An antibody binding a small protein faces a chemical trade-off: it must bury enough nonpolar surface to pay for ordering its loops, without stranding charges or hydrogen-bonding groups away from water. The target here was a Cro/CI family transcriptional regulator from Enterobacterales, possibly a single domain of it. Every structure and binding verdict below came from calculation, and none from experiment.

Target: MASMTLKEYVDKHGQVRTGVALGVTQIAISKALHSGRTIHISVDDNGTVSAYEIKQFPAKKNARNPCHV

Starting antibody Fv: VH: EVQLVESGGGLVQPGGSLRLSCVASGLTVSDYAMSWVRQAPGKGLEWVSAIRAKTDTAYYSDSVKGRFTISRDSSMNTLYLQMDSLRVEDTAVYFCAREGFVVRKDDLIPIWYFEYWGQGTLVTVSS VL: QSVVTQPPSVSAAPGQKVTISCSGGSFDLGDFGVSWYQQLPGTAPKLLIYDFNKRASGIPDRFSGSKSGTSATLDITGLQTGDEADYYCGTGLDPLGTWVFGGGTKLTVL

Predicted complex (target, then binder):
Amino acid sequence: MASMTLKEYVDKHGQVRTGVALGVTQIAISKALHSGRTIHISVDDNGTVSAYEIKQFPAKKNARNPCHV
Amino acid sequence: EVQLVESGGGLVQPGGSLRLSCVASGLTVSDYAMSWVRQAPGKGLEWVSAIRAKTDTAYYSDSVKGRFTISRDSSMNTLYLQMDSLRVEDTAVYFCAREGFVVRKDDLIPIWYFEYWGQGTLVTVSS
Amino acid sequence: QSVVTQPPSVSAAPGQKVTISCSGGSFDLGDFGVSWYQQLPGTAPKLLIYDFNKRASGIPDRFSGSKSGTSATLDITGLQTGDEADYYCGTGLDPLGTWVFGGGTKLTVL
Repeated sequence: MASMTLKEYVDKHGQVRTGVALGVTQIAISKALHSGRTIHISVDDNGTVSAYEIKQFPAKKNARNPCHV
Repeated sequence: EVQLVESGGGLVQPGGSLRLSCVASGLTVSDYAMSWVRQAPGKGLEWVSAIRAKTDTAYYSDSVKGRFTISRDSSMNTLYLQMDSLRVEDTAVYFCAREGFVVRKDDLIPIWYFEYWGQGTLVTVSS
Repeated sequence: QSVVTQPPSVSAAPGQKVTISCSGGSFDLGDFGVSWYQQLPGTAPKLLIYDFNKRASGIPDRFSGSKSGTSATLDITGLQTGDEADYYCGTGLDPLGTWVFGGGTKLTVL
């Protein structure tokens, strides 16, 4: 399954077409691009374009909850 | 080996309805994207509708949106086109086609094309 | 009218070459590739070429396609009387798979 980053996909196709491919608005694509999230685009065996996010596991060390002290 | 056979065409009055069928052999209809393409007498090809494999997400040309419904029945290995509110300009031979596709690696573009075609069924809308 | 334009007709003698063009005007055909179809008189269309220049299975290499700027071309060499047909180009309009065909080109073999 081939994949690329959301930024690479948008650079090739534009925000509007990327939004159409993913079933979201151009504004949602713009927000995702500026979010700092690690988002990848893939195309499945049926030609469906989808996106997934890579998140760190385990999550970064959390700041202490102030209520806990 | 692959064969697509359309049926259900005929003469119908404006405002009427008709359901076309496309029976497949040599392939499983639910495994592929499928399309209907029509050709008015003496005219060129016009894409009408497509249905995606597995998800059954359907797409329509602007000329038929809201009036036509594409669907399929996996148990019958059959693609359907329900045509409602028919107009004279819907008069055409209707072809069933199985889509193929490749993914262009450099840009992740799905490239669609119509790999196998049926023989067509004639729909005439006339008063 | 179709946003994809083809010449309405072309003609040449047996053994010669023809080139059929497919243009989107301001629409860039490069985004979703171009496929070419042959329709012999009284028959269903048949796939010749997909993604600009990839030949379908069983299609002889005297049929070839190419991308030219924002347009596409189909070349047919060694013309035979059996090549007399209508030829259509087509392309996707979006990643979802909506579609358009060109108006068609009638090839006459003189």

H: and L: mark the antibody's heavy and light chains, each numbered sequentially; residues without a prefix belong to the target. The starting design, which could not be placed reliably on the target, was the first baseline, meaning the best design so far.

## Round 1: H:31 and H:108

Tryptophan in place of H:Asp31 in CDR-H1, with tyrosine in place of H:Leu108 in CDR-H3, gave a poorer predicted binder. The binding mode was uncertain both before and after adding these aromatic rings, so no contact could explain the decline.

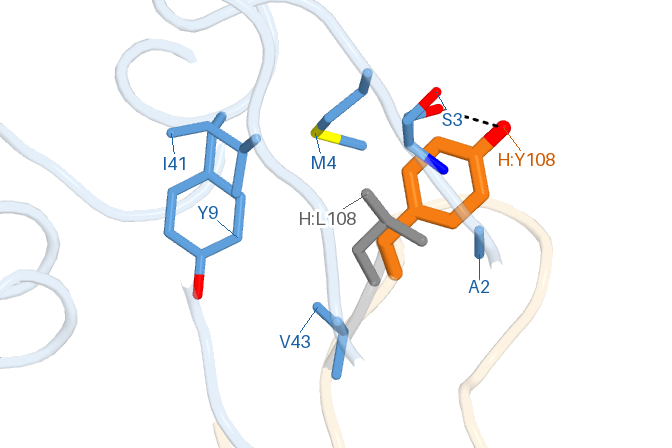
Tyrosine in place of H:Leu108 near Met4, Tyr9 and Ile41, with the old side chain gray, the new one orange and target residues blue. In every panel, a dashed line is a polar contact in that particular model; the text counts only contacts that most of the models share.

## Round 2: H:107 and H:108

Glycine in place of H:Asp107 and valine in place of H:Leu108 were together disfavored by the calculation. This removed a charge from CDR-H3 and probably loosened its backbone, but again there was no trustworthy complex to interpret.

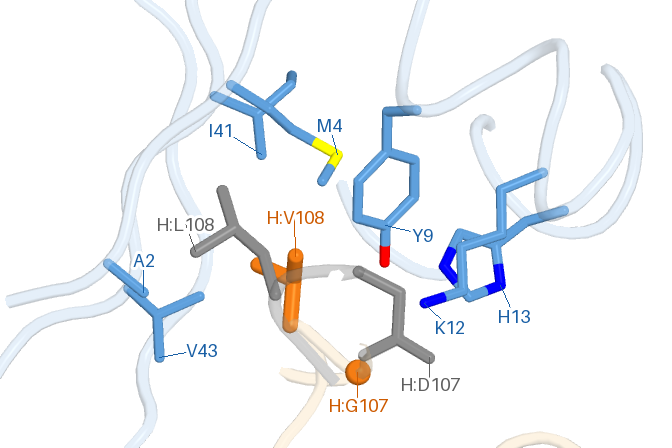
Glycine at H:107 and valine at H:108, with Tyr9, Lys12 and His13.

## Round 3: H:106 and H:108

Glutamate in place of H:Asp106, paired with valine in place of H:Leu108, produced a far better predicted binder and a new baseline.

A defined complex emerged. H:Val108 nestled against Ala2, Ser3, Met4, Ser42 and the helical Tyr9, making a backbone hydrogen bond to the last, while H:Glu106 only grazed Met4 and Lys12. A compact, β-branched side chain plausibly suited this partly nonpolar niche, although valine had not sufficed in round 2.

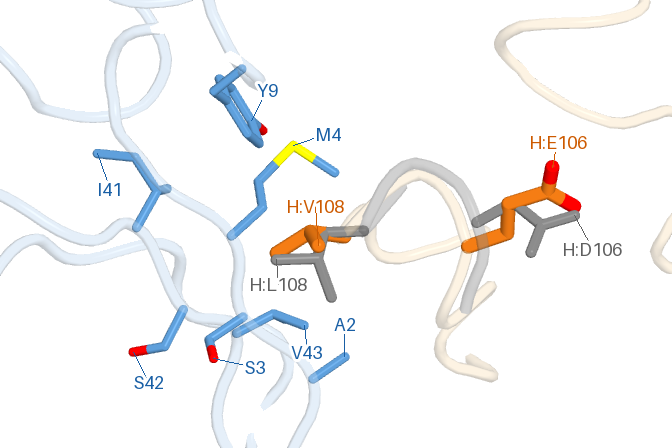
Glutamate at H:106 and valine at H:108, with Ala2, Met4, Tyr9 and Ser42.

## Round 4: H:52 and H:108

The calculation strongly disfavored serine in place of H:Arg52 combined with leucine in place of H:Val108. The arginine, in CDR-H2, had brushed Gly47 and Thr48, and the valine had occupied the niche beside Tyr9. Without them the docking became unreliable, and either edit could have been responsible.

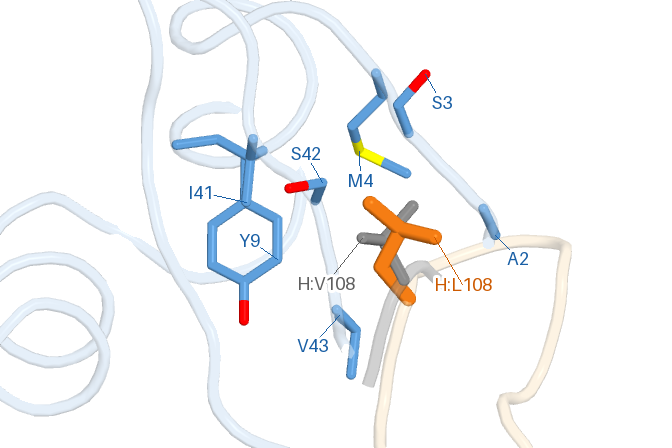
Leucine in place of H:Val108, with Met4, Tyr9 and Ile41.

## Round 5: H:52

Glycine in place of H:Arg52 made a much poorer predicted binder. This edit alone erased the defined binding mode, which the arginine's faint contacts with Gly47 and Thr48 hardly explained. Its long side chain may have supported the neighboring loops.

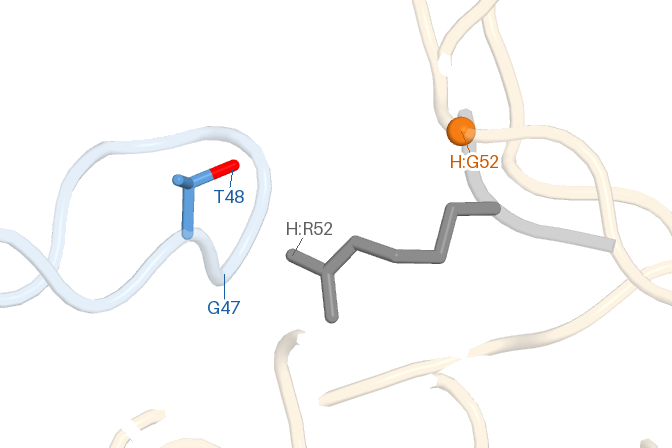
Glycine in place of H:Arg52, with Gly47 and Thr48.

## Round 6: L:29

Isoleucine in place of L:Leu29 was favored by the calculation and joined the baseline. Neither isomer made a persistent target contact from this CDR-L1 position. Any benefit was presumably indirect, perhaps through the loop's internal packing.

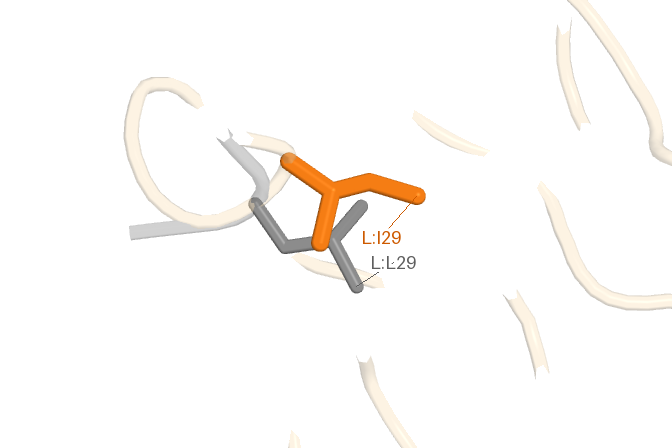
Isoleucine in place of L:Leu29, with no target residue close enough to draw.

## Round 7: H:52 and H:108

With glycine in place of H:Arg52 and alanine in place of H:Val108, the design was a far poorer predicted binder. The arginine had skimmed Thr48 and Val49, and the valine's contacts had grown to include Val43; now no dependable complex remained. Since the glycine alone had done as much in round 5, little could be concluded about alanine.

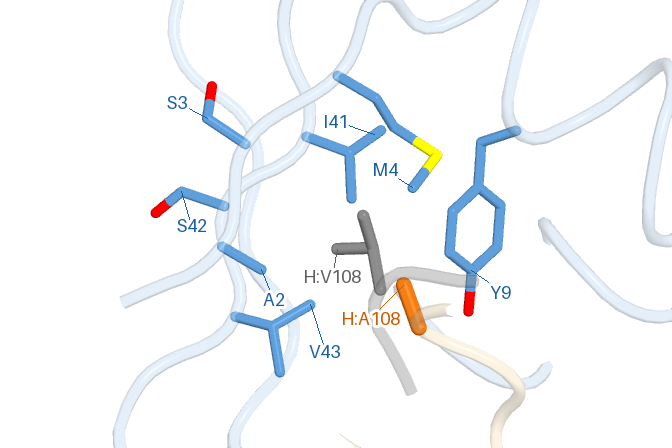
Alanine in place of H:Val108, with Met4, Tyr9 and Val43.

## Round 8: L:32

Leucine in place of L:Phe32 was disfavored by the calculation. The CDR-L1 phenylalanine had rested against the helical Arg17, whereas leucine kept no consistent contact. An aromatic face can accommodate arginine's flat, charged end better than an aliphatic group can, which may have mattered in this baseline.

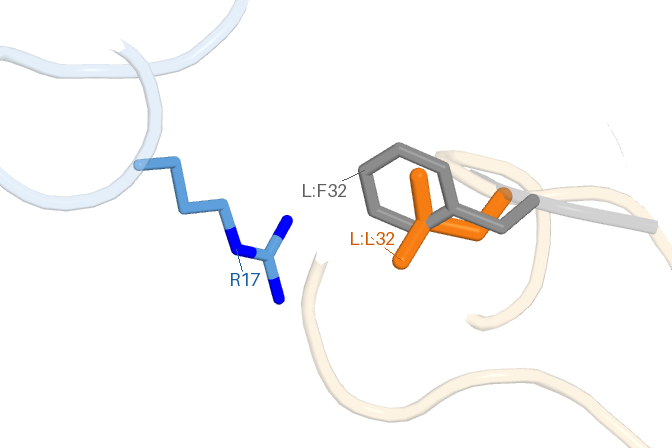
Leucine in place of L:Phe32, with Arg17.

## Round 9: H:106

Aspartate in place of H:Glu106 yielded a much poorer predicted binder. The charge was unchanged, yet losing one methylene left the antibody without a credible position on the target. Glutamate therefore mattered to the gain in round 3. Its marginal contacts with Met4 and Lys12 did not show why; greater reach or different backbone preferences were possibilities.

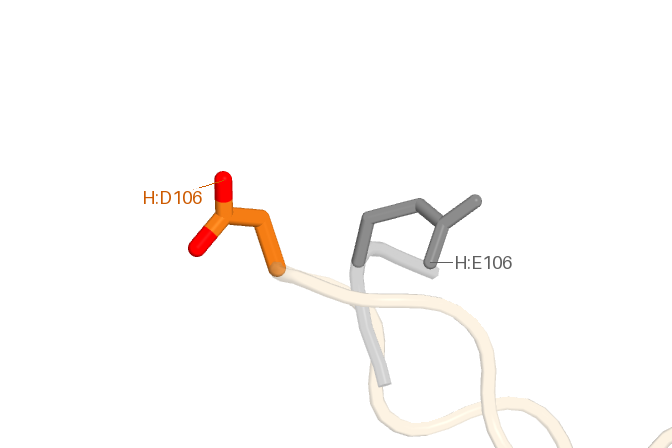
Aspartate in place of H:Glu106, with no target residue close enough to draw.

## Round 10: H:105

The calculation favored glutamate in place of H:Lys105, and this charge reversal was carried forward. Both side chains lay against Ala2. Elsewhere, H:Ala53 gained contact with Asn46, while H:Val108 lost Val43 and L:Asp94 lost Val20. These shifts offered no clear explanation, though a more acidic CDR-H3 might have better complemented the target's amino terminus and Lys12.

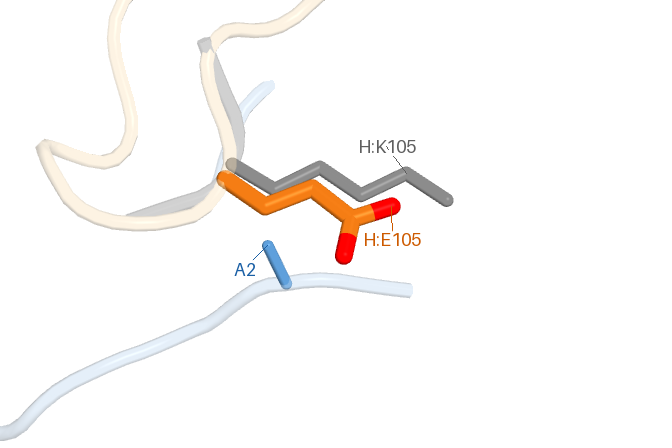
Glutamate in place of H:Lys105, with Ala2.

## Round 11: H:108 and H:110

Tryptophan in place of H:Val108, together with glutamine in place of H:Pro110, was heavily disfavored by the calculation. The proline had sat against Val43, Gly47 and Val49 in the target's strands, and the valine beside Met4 and Tyr9. Afterward, no convincing arrangement was found. The indole may have been too bulky, or glutamine too polar and flexible for the strand surface.

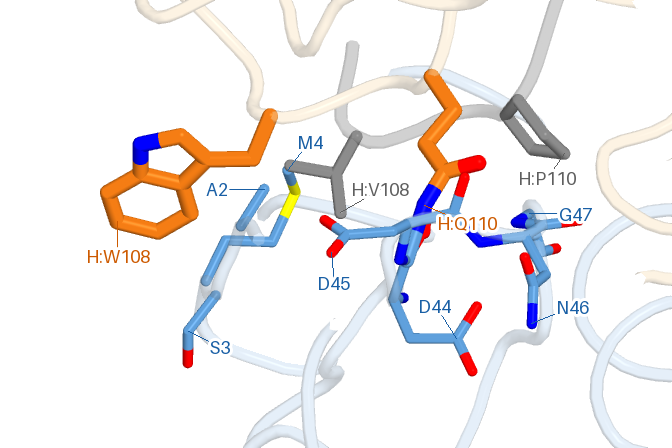
Tryptophan at H:108 and glutamine at H:110, with Met4, Asp44 and Gly47.

## Round 12: L:32

Leucine in place of L:Phe32, tried on the updated baseline, left the predicted binding essentially unchanged and was not kept. Leucine retained a glancing contact with Arg17 where phenylalanine had made a fuller one. The value of the ring evidently depended on context.

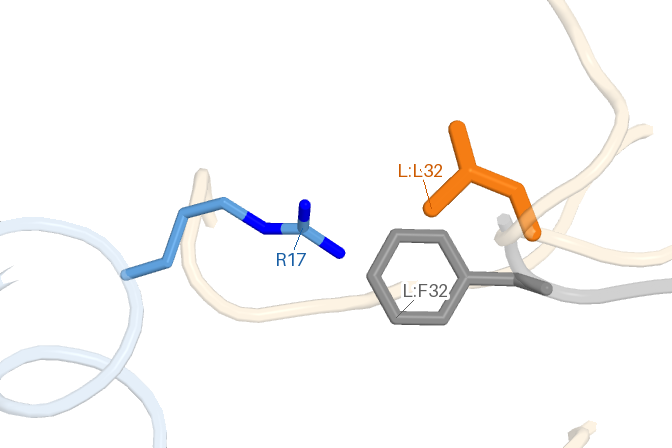
Leucine in place of L:Phe32, beside Arg17.

## Round 13: H:108 and L:98

Leucine in place of H:Val108 and isoleucine in place of L:Thr98 gave a far poorer predicted binder.

The leucine reached Ile41 and Val43 but gave up Ser42 and the backbone hydrogen bond to Tyr9. New backbone hydrogen bonds linked H:Ala53 to Asn46 and H:Glu106 to Lys12, and H:Ile109 met His13, but packing against Asn46 and between H:Glu105 and Ala2 was lost. Neither residue at L:98, in CDR-L3, engaged the target consistently. The longer leucine may have displaced CDR-H3, though an indirect light-chain effect could not be excluded.

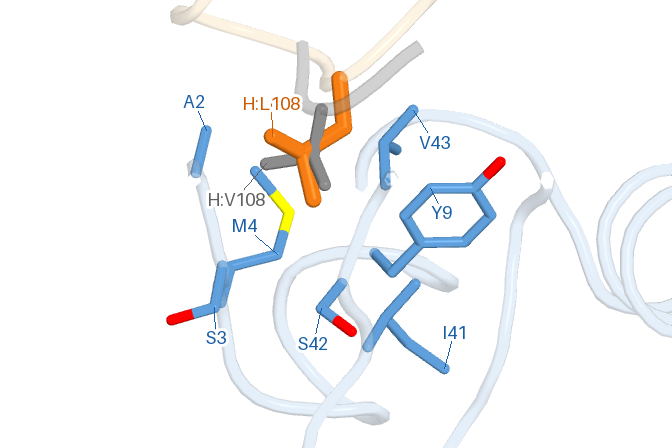
Leucine in place of H:Val108, with Tyr9, Ile41, Ser42 and Val43.

## Round 14: H:30

Tyrosine in place of H:Ser30 was neither favored nor disfavored by the calculation, so the baseline stood. Neither side chain found a lasting partner on the target, suggesting that this part of CDR-H1 lay outside the interface.

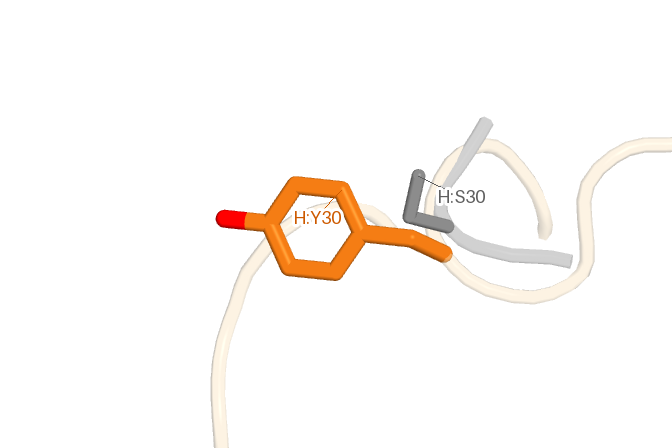
Tyrosine in place of H:Ser30, with no target residue close enough to draw.

## Round 15: H:107 and L:31

Asparagine in place of H:Asp107, alongside leucine in place of L:Asp31, was strongly disfavored by the calculation.

H:Asp107 had formed a salt bridge with Lys12 and a backbone hydrogen bond to His13; asparagine instead contacted and hydrogen-bonded to Tyr9. L:Asp31 had paired with Arg17, whereas leucine merely lay against Arg17 and Val20. H:Val108 lost Ser42 and its hydrogen bond to Tyr9, and H:Glu105 left Ala2. New contacts from H:Val108 to Ile41 and from H:Ile109 to Tyr9 and Ala21 apparently could not replace the ion pairs, whose individual contributions remained unresolved.

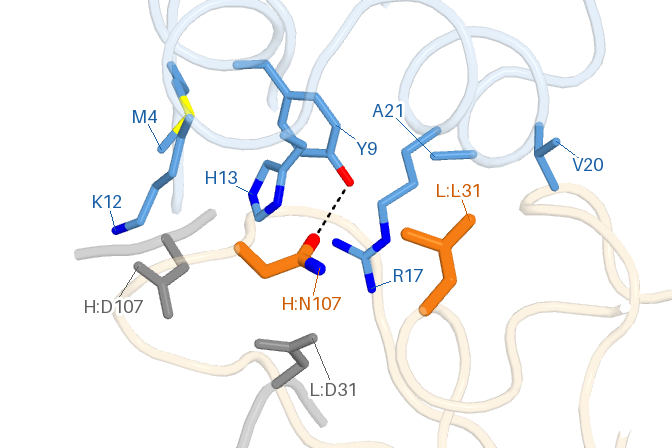
Asparagine at H:107 and leucine at L:31, with Tyr9, Lys12, His13 and Arg17.

## Round 16: L:32 and L:95

Leucine in place of L:Phe32, combined with methionine in place of L:Pro95, made a better predicted binder, and both entered the baseline.

The CDR-L3 proline had touched Arg17 and Ala21. Methionine kept those and extended to Tyr9, His13 and Val49, its flexible, nonpolar chain spanning helical and strand residues. H:Asp107 also gained packing against His13, while L:Leu32 lost the ring's contact with Arg17. Because leucine alone had been neutral on the same baseline, methionine was the likely source of the gain.

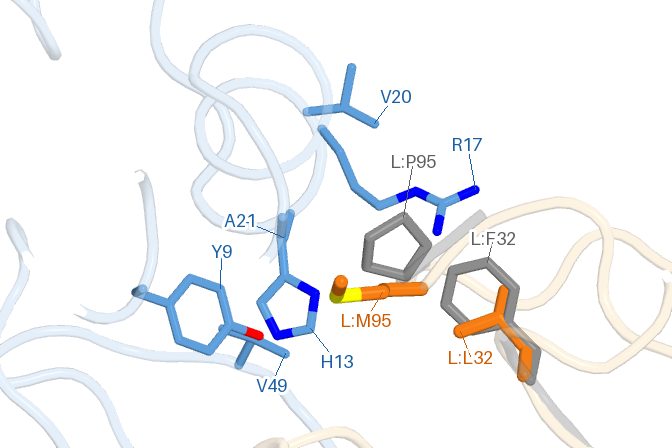
Leucine at L:32 and methionine at L:95, with Tyr9, His13, Arg17, Ala21 and Val49.

## Round 17: H:101

Methionine in place of H:Phe101 was about as good a predicted binder as the baseline and was not adopted. It preserved the CDR-H3 contacts with Asp45 and Gly47, although both it and H:Ala53 lost touch with Asn46. This turn in the target seemed not to require an aromatic partner.

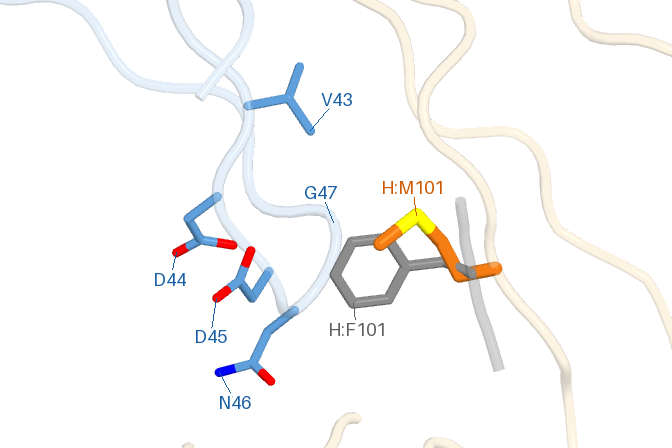
Methionine in place of H:Phe101, with Asp45, Asn46 and Gly47.

## What the predictions favored

The best design came from round 16. It was a far better predicted binder than the start, with a confidently modelled interface, and carried H:Glu105, H:Glu106, H:Val108, L:Ile29, L:Leu32 and L:Met95.

Final design: VH: EVQLVESGGGLVQPGGSLRLSCVASGLTVSDYAMSWVRQAPGKGLEWVSAIRAKTDTAYYSDSVKGRFTISRDSSMNTLYLQMDSLRVEDTAVYFCAREGFVVREEDVIPIWYFEYWGQGTLVTVSS VL: QSVVTQPPSVSAAPGQKVTISCSGGSFDIGDLGVSWYQQLPGTAPKLLIYDFNKRASGIPDRFSGSKSGTSATLDITGLQTGDEADYYCGTGLDMLGTWVFGGGTKLTVL

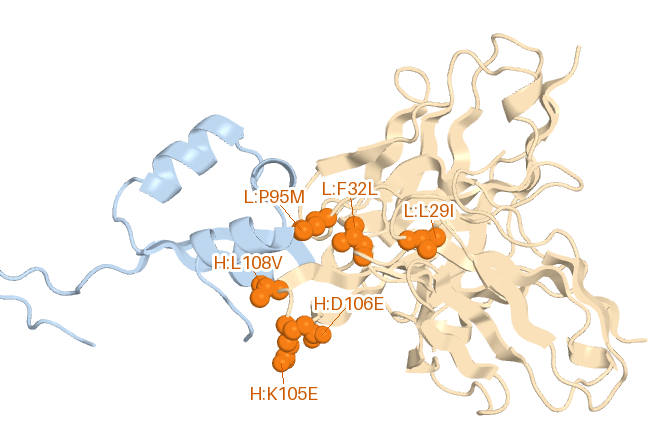
The final complex, with the target pale blue, the binder pale orange and side chains that differ from the start as orange spheres.

The predictions favored a nonpolar center flanked by acids. CDR-H3 supplied most of it: compact H:Val108 beside Met4 and Tyr9, H:Ile109 against His13, and H:Val103, H:Pro110 and H:Trp112 along the strands. H:Phe101 and H:Ala53 covered the turn around Asn46. From CDR-L3, the long, flexible L:Met95 reached Tyr9 and Val49, with L:Leu96 covering Val20 and Ala21.

The favored designs kept H:Asp107 and L:Asp31 opposite Lys12 and Arg17. The calculation also preferred glutamate at H:105 and H:106, arginine at H:52 and isoleucine at L:29, despite their sparse or absent contacts.

It argued against shortening H:Glu106, replacing H:Arg52 with glycine, or neutralizing both salt-bridging aspartates. Enlarging H:Val108 and replacing H:Pro110 also looked risky, although those edits were only ever tested alongside others.